The target is a HAD family phosphatase from Coriobacteriales.

Target sequence: MCITMNLTPRSQATARSASHRLAPLRPAAAEKPRPLSLDGLRPSSFAFDGAIFDFDGTLANSWNVWHQVDDLFLAQHGFERPADFSKQMAGRSFIEGARWVVETFRLKETPQEVCDQWNALGQRLYKTQVSLLPGALDYLHALKAAGVPIALATTNDPEVLSSLAHLIDFESLFDARLYGCDVARDKRFPDIYEAAARRLNISPASTVVFEDIPQGLQVASSAGFTAVGVLNEDPEQHQSEVRQAAHLTLSHWDQLL

Starting minibinder sequence: GLSEVVRARHREMVRENGMNEEMAELSFRLLERHEGGPDKSLLNFLIFVIEVVKELNEAKQAQ

Folding the sequences together gives this model.
């Protein structure tokens, strides 16, 4: 994730003082109630006003790619990936993770140069290895056919995801798309989910967030969203923590079709 | 476990690139960390692994 266009303290203060202009709509609490079971997530009822989707591990089987990028990158610099690497990187933005890597391994690159190298490797690997999880695209189409607004909320880079244009038309499918570089803070904070809801003109209380990591689910839940955990085949997925952090879980998208 | 298709291709690429035992072992460890993935993905990943290990070996010899 690249943090660009972060504003000066003056610009941030100006935006803060005008916050009511940035969020003029307050969707009524009379919107659809929170879904209490998977039935409420199915096309027959869609018990929500909109949905926000993480991409990696939620819609796509891409969990191996980023582990491969980490291994390749560290090997290029003469290191093997430490056992606790994934734990240290969890919840960090791309640039924060890159900064930690530069400092920890005493690299010569800047954090941005590390992000660029990660993205270059990621693009090459995504194009040939990633596919959508079965049923994911059908579910997204069902939401579109029902007129339910959907957003993408990912810490990934738009250039990396553009390598998947042969599988999915992100621009036509998602009514809003937020990437790591679109928000100042990563998924340890609710910013990306809240920004997505604002772009869809819906309230968190009537919005479902689909995620595969416990931190994202907990953050979305704490911000008032319905958190739906997607259990996948990533051997590093902490499924018990996903279940604890989510209001609902699903193991296959076809459970919702 | 890595399939025999992937294992055989690794051995072939090690020979084709004249890799010493240390580099061959490193490349295998990097590949093995991702066992369980589809053969097509692992064969693609192997290309990158060999590139990286060769560059690392060249950098060590330039020191």
């Amino acid at each position: 994730m690249c943090i660009t266009m972060n504003l000066t303290p003056r610009s941030q203060a100006t935006a803060r003082s005008a916050s009511h202009r940035l969020a003029p709509l307050r969707p009524a609490a009379a919107e659809k109630p929170r879904p209490l079971s998977l039935d409420g997530l199915r096309p027959s009822s869609f018990a929500f006003d909109g949905a926000i989707f993480d991409f990696d591990g939620t819609l796509a089987n891409s969990w191996n790619v980023w582990h491969q990028v980490d291994d390749l990158f560290l090997a290029q610099h003469g290191f093997e990936r430490p056992a606790d690497f994934s734990k240290q990187m969890a919840g960090r933005s791309f640039i924060e993770g890159a900064r930690w890597v530069v400092e920890t391994f005493r690299l010569k690159e800047t954090p941005q140069e590390v992000c660029d190298q990660w993205n270059a490797l990621g693009q090459r690997l995504y194009k040939t290895q990633v596919s959508l999880l079965p049923g994911a695209l059908d579910y997204l189409h069902a939401l579109k056919a029902a007129g339910v607004p959907i957003a993408l909320a990912t810490t990934n880079d738009p250039e990396v995801l553009s390598s998947l244009a042969h599988l999915i038309d992100f621009e036509s499918l998602f009514d809003a798309r937020l990437y790591g570089c679109d928000v100042a803070r990563d998924k340890r904070f609710p910013d990306i989910y809240e920004a997505a809801a604002r772009r869809l003109n819906i309230s968190p209380a009537s919005t479902v967030v689909f995620e595969d990591i416990p931190q994202g689910l907990q953050v979305a839940s704490s911000a008032g969203f319905t958190a739906v955990g997607v259990l996948n085949e990533d051997p590093e997925q902490h499924q018990s923590e996903v279940r604890q952090a989510a209001h609902l879980t699903l193991s296959h998208w076809d459970q919702l079709l | 476990g890595l399939s025999e298709v992937v294992r055989a291709r690794h051995r072939e690429m090690v020979r084709e690139n004249g890799m010493n035992e240390e580099m061959a072992e490193l490349s295998f460890r990097l590949l093995e960390r991702h066992e369980g993935g589809p053969d097509k993905s692992l064969l693609n990943f192997l290309i990158f692994v060999i590139e990286v290990v060769k560059e690392l070996n060249e950098a060590k010899q330039a020191q």

Every outcome here was judged from the interface of a predicted structure, so structures and outcomes alike were computed rather than measured.

## Variant 1: positions 34 and 56

The first variant changed the binder's His34 to Asp and Leu56 to Ile. His34, on helix 2, lay against the target's His67 and Gln68 and hydrogen-bonded to its Asp71. Leu56, on helix 3, only grazed the target's Ala75 and Gly78.

As far as predicted binding went, the pair was beneficial, and this variant became the working design. Asp34 hydrogen-bonded to the target's Gln68, and Ile56 settled against its Ala75 and Gln76. Among other shifts, the binder's Arg33 traded its packing and hydrogen bond with the target's Arg81 for a salt bridge to neighboring Glu80. Either new residue may have fitted better, but neither was tested alone here.

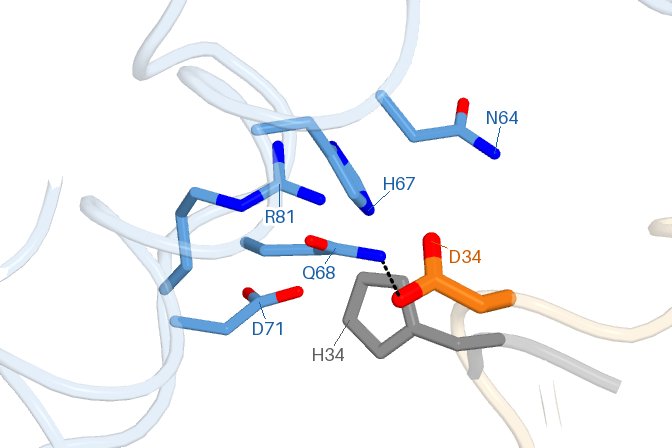
His34 to Asp near the target's His67, Gln68 and Asp71, with the old side chain gray, the new one orange and target residues blue. The close-ups each come from a single predicted structure, whose polar contacts are dashed; the description keeps to bonds found in a majority of the models.

## Variant 2: positions 30 and 34

On helix 2, Leu30 to Arg was combined with the reversal Asp34 to His. Leu30 had rested on the target's Asp71 and Ala75, and Asp34 had hydrogen-bonded to its Gln68.

In terms of modelled binding, the pair made the binder far inferior to the working design. No reliable placement on the target emerged, so there were no new contacts to read, and the effects of the two changes could not be separated.

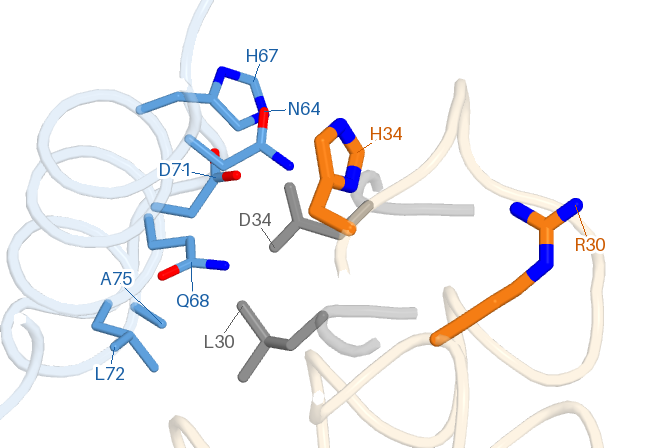
Leu30 to Arg and Asp34 to His, overlaid on the earlier pose beside the target's Gln68, Asp71 and Ala75.

## Variant 3: position 45

Phe45 to Tyr added a hydroxyl to a ring on helix 3. Phe45 had sat among the target's Gln68, Leu125 and Gln129, with a backbone hydrogen bond to the last.

I'd call this a heavy loser for predicted binding. The binder found no convincing position. Burying a hydroxyl takes room and usually a hydrogen-bond partner, and this site may have lacked one or both.

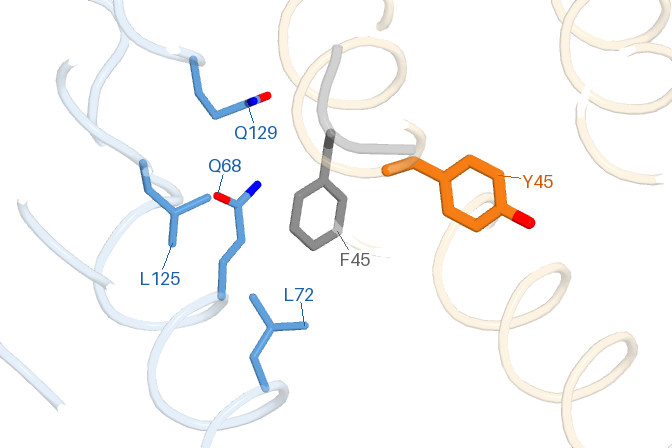
Phe45 to Tyr, overlaid on the earlier pose among the target's Gln68, Leu72, Leu125 and Gln129.

## Variant 4: position 30

Leu30 to Ala trimmed the helix 2 side chain that had covered the target's Asp71 and Ala75.

Placed in the working design, this change shifted computed binding very unfavorably, and the pose became uncertain. The target's Ala75 offers only a methyl group, so the binder probably needed leucine's nonpolar reach to close the gap between the helices.

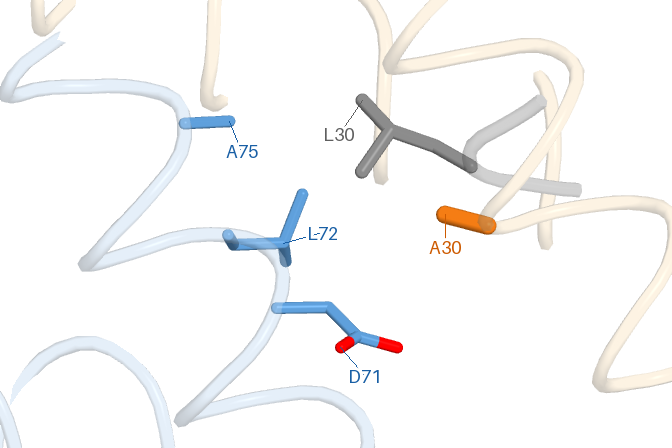
Leu30 to Ala opposite the target's Asp71, Leu72 and Ala75.

## Variant 5: position 34

Asp34 to Tyr put a large ring on helix 2, where a short side chain had touched and hydrogen-bonded to the target's Gln68.

For predicted binding, the change was strongly detrimental. No trustworthy complex was obtained, so crowding against the target's helix was only a plausible guess at the cause.

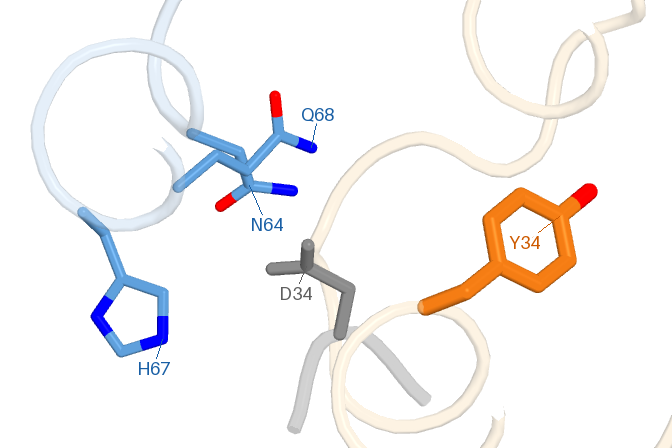
Asp34 to Tyr, overlaid on the earlier pose near the target's Asn64, His67 and Gln68.

## Variant 6: position 37

Gly37 to Leu altered the loop between helices 2 and 3, where glycine had made no lasting contact with the target.

In terms of modelled binding, this made the binder superior to the working design, and it was carried forward. Leu37 packed against the target's Asn64, probably extending the interface over surface that glycine could not cover. The gain came even though the binder's Asp34 now lay near the target's similarly charged Asp71.

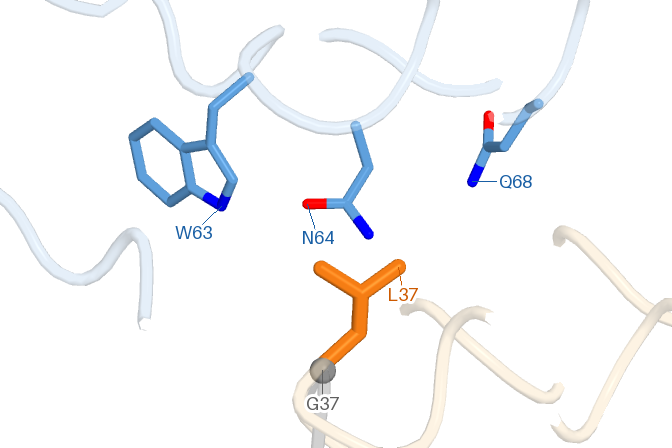
Gly37 to Leu beside the target's Trp63, Asn64 and Gln68.

## Variant 7: positions 37 and 51

Leu37 to His in the loop came with Glu51 to Trp on helix 3. Leu37 had leaned on the target's Asn64, and Glu51 had formed a salt bridge with its Arg124.

I'd call the pair a major loser for predicted binding. The model gave no dependable arrangement of the two proteins. Lost loop packing, a lost charge pair or tryptophan's bulk could each have contributed.

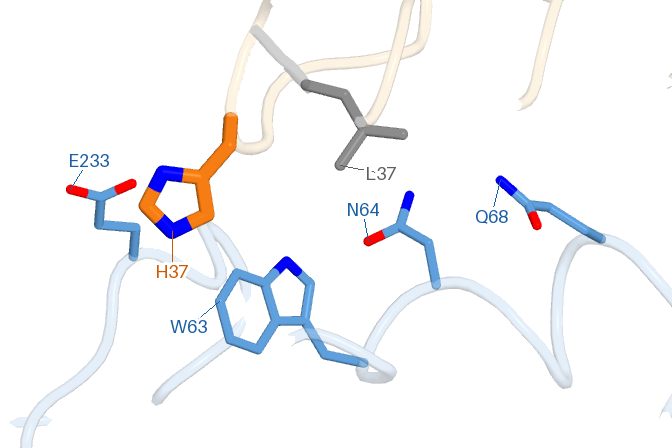
Leu37 to His, overlaid on the earlier pose near the target's Trp63, Asn64, Gln68 and Glu233.

## Variant 8: position 40

Lys40 to Glu reversed a charge on helix 3, at a residue with no consistent target contact.

Introduced into the working design, it left computed binding about where it was, and Lys40 stayed. Glutamate did not engage the target either, which likely explained why the charge mattered so little.

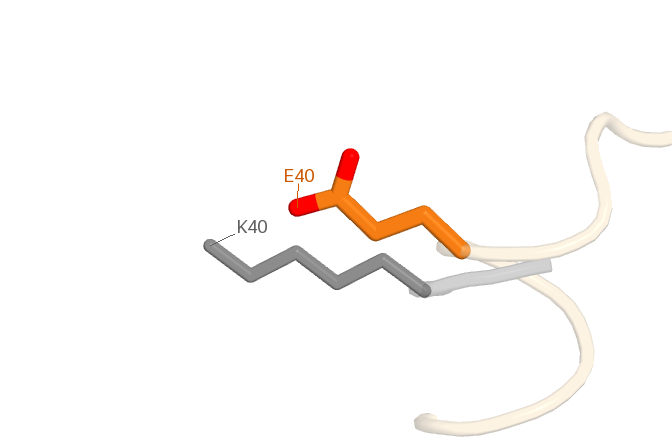
Lys40 to Glu, with no target residue near enough to be drawn.

## Variant 9: position 33

Arg33 to Ala shortened a long side chain on helix 2. Arginine had packed against the target's Asp71 and paired with its Glu80, while lying near its positive Arg81.

As far as predicted binding went, this was highly detrimental. Ala33 merely brushed the target's His67 and Asp71. Both charge and packing had gone, so this variant alone could not show which mattered more.

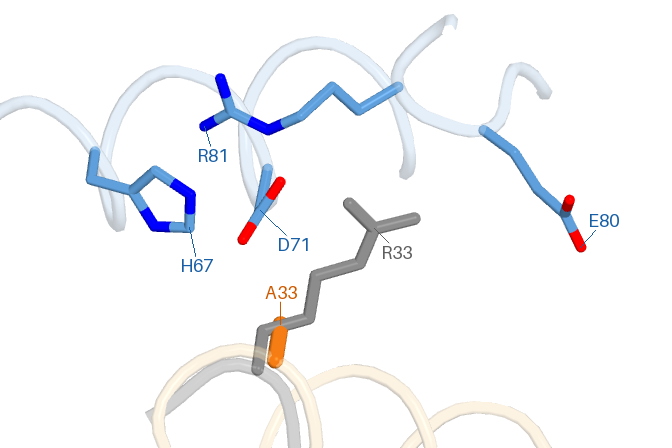
Arg33 to Ala near the target's His67, Asp71, Glu80 and Arg81.

## Variant 10: position 33

Arg33 to Trp put a broad double ring in place of the arginine that had spanned the target's Asp71 and Glu80.

In modelled binding, this left the binder far inferior to the working design. Trp33 still lay against the target's Asp71, and the binder's Phe48 picked up contact with the target's Leu121, but the salt bridge was gone. The rigid ring may have fitted too awkwardly to compensate.

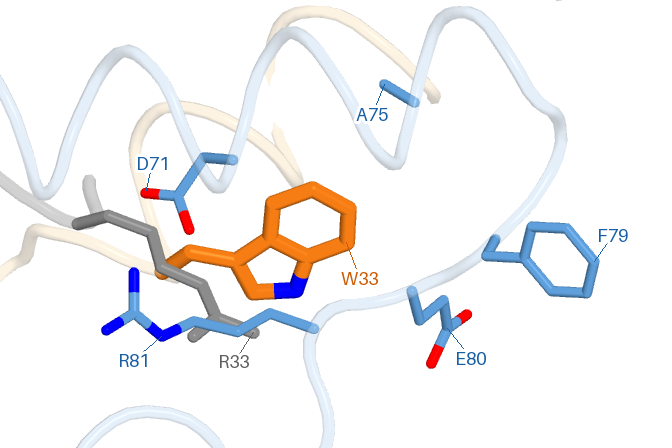
Arg33 to Trp among the target's Asp71, Ala75, Phe79, Glu80 and Arg81.

## Variant 11: position 48

Phe48 to Val shrank a helix 3 residue that had pressed against the target's Leu72, Arg124 and Leu125.

I'd call this a winner for predicted binding, and it joined the working design. Val48 touched only the target's Leu125. The backbone hydrogen bond with the target's Gln129 passed from the binder's Phe45 to its Ser41, and the binder's Asn44 came to rest on the target's Thr128. A smaller side chain may have let helix 3 seat better as a whole, despite touching less itself.

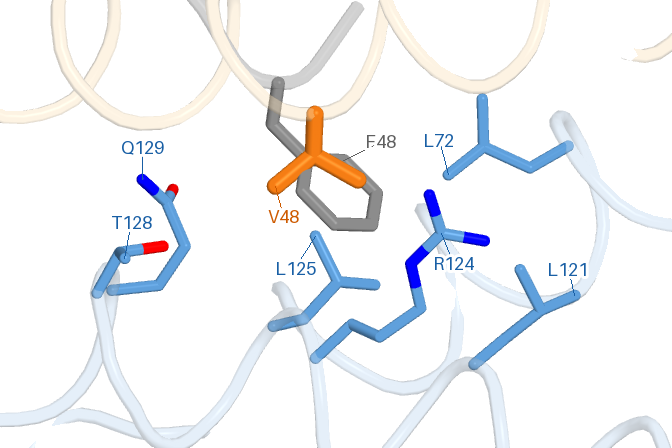
Phe48 to Val facing the target's Leu72, Arg124, Leu125, Thr128 and Gln129.

## Variant 12: position 51

Glu51 to Gln removed the charge from a helix 3 side chain that had formed a salt bridge with the target's Arg124.

In the working design, this left expected binding essentially unchanged, and Glu51 was retained. Gln51 hydrogen-bonded to the same arginine, suggesting that a polar partner of similar length was enough.

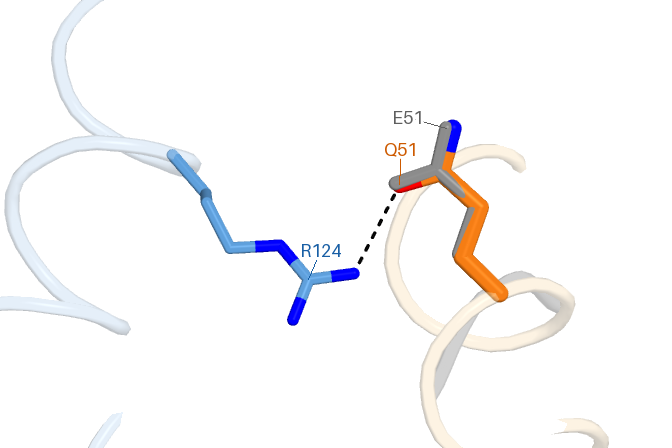
Glu51 to Gln beside the target's Arg124.

## Variant 13: position 33

Arg33 to Gly deleted a helix 2 side chain that by now formed salt bridges with the target's Asp71 and Glu80 and lay against its Arg81.

Where predicted binding was concerned, the change was severely detrimental. The binder adopted a different pose, with Gly33 just skimming the target's Arg124. Lost packing probably contributed, and glycine's flexibility may also have weakened the helix.

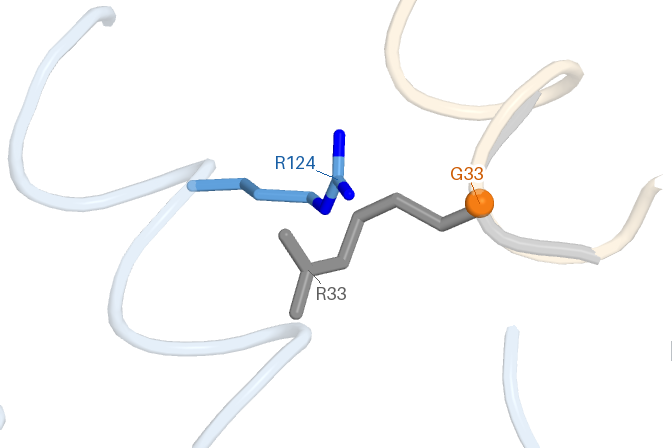
Arg33 to Gly near the target's Arg124, with the earlier binder overlaid on the variant's pose.

## Variant 14: position 37

Leu37 to Tyr enlarged the loop residue that had rested on the target's Asn64.

In terms of modelled binding, this put the binder on par with the working design, which kept Leu37. Tyr37 contacted the target's Trp63 and Pro235 as well as Asn64, while the binder's Asn44 lost a hydrogen bond to the backbone of the target's Thr128. Gains and losses may have cancelled, or covering Asn64 may have been most of what this position could offer.

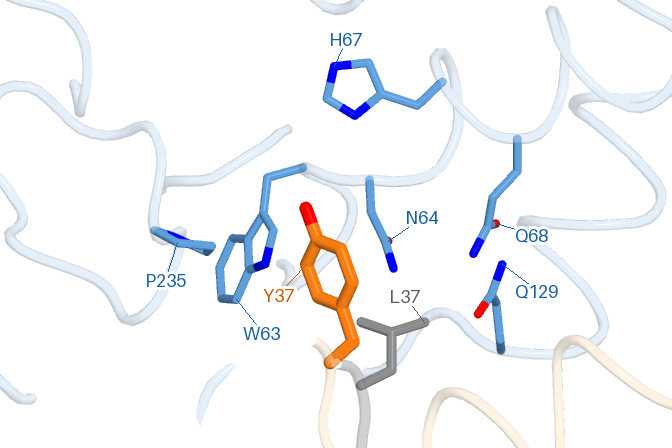
Leu37 to Tyr near the target's Trp63, Asn64 and Pro235.

## Variant 15: position 34

Asp34 to Asn neutralized a helix 2 residue that had touched the target's Gln68 and sat near its negative Asp71.

I'd call this neutral for predicted binding, and Asp34 remained. Asn34 hydrogen-bonded to the target's Gln68 and removed the meeting of like charges, without a clear gain. Taken with the tyrosine result at this position, that suggested compact size mattered more than charge.

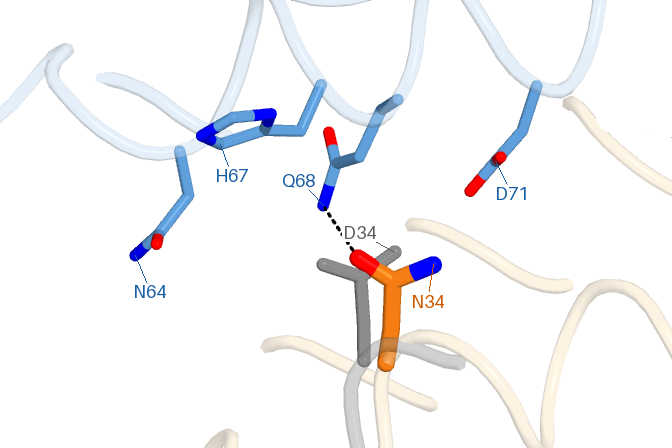
Asp34 to Asn beside the target's Asn64, His67, Gln68 and Asp71.

## Variant 16: position 33

Arg33 to Tyr placed an uncharged ring on helix 2, where arginine had bridged the target's Asp71 and Glu80 and touched its Arg81.

Placed in the working design, this change left computed binding roughly where it was, and Arg33 was kept. Tyr33 packed against the target's Asp71, while the binder's Arg29 took up a salt bridge with the target's Glu80. Positive charge at position 33 thus seemed dispensable if the packing survived and a neighbor supplied the charge pair. Tryptophan had shown no such handover, although it was tested before Val48 was introduced.

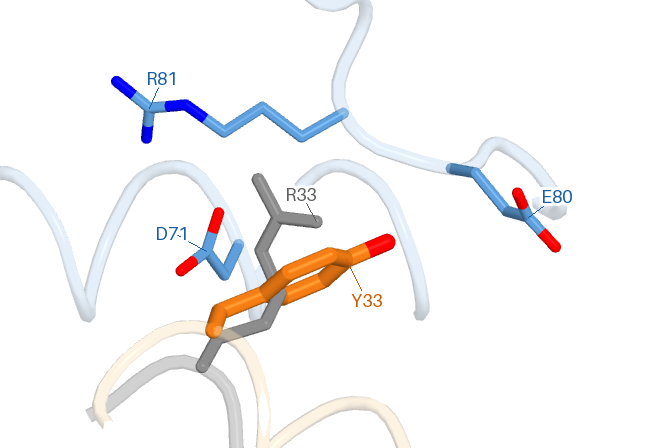
Arg33 to Tyr near the target's Asp71, Glu80 and Arg81.

## What the predictions favor

The best design was variant 11, which carried His34 to Asp, Gly37 to Leu, Phe48 to Val and Leu56 to Ile. Its interface was confidently modelled, and its predicted binding ranked far above that of the starting design.

Final sequence: GLSEVVRARHREMVRENGMNEEMAELSFRLLERDEGLPDKSLLNFLIVVIEVVKEINEAKQAQ

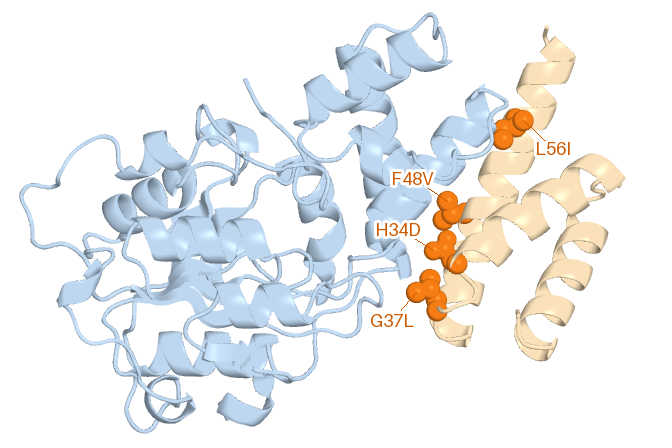
The whole final complex, with the target pale blue, the binder pale orange and side chains that differ from the start as orange spheres.

On the binder's helix 2, the predictions favor leucine at position 30, covering the target's Asp71, Leu72 and Ala75. Position 33 did best with arginine or tyrosine against the target's Asp71, with a binder arginine available to pair with its Glu80. Position 34 suited a compact polar residue, aspartate or asparagine, beside the target's Gln68. In the loop, position 37 suited leucine or tyrosine reaching the target's Asn64.

On helix 3, they favor phenylalanine at position 45 and the smaller valine at 48, both against the target's Leu125, and glutamate or glutamine at 51 facing its Arg124. The binder's Ser41, Asn44, Val52, Glu55 and Ile56 completed the interface, but none was tested alone.

The predictions argue against alanine at binder position 30, alanine, glycine or tryptophan at 33, and tyrosine at 34 or 45. Arg30 with His34, and His37 with Trp51, also fared badly, though only the pairs could be judged.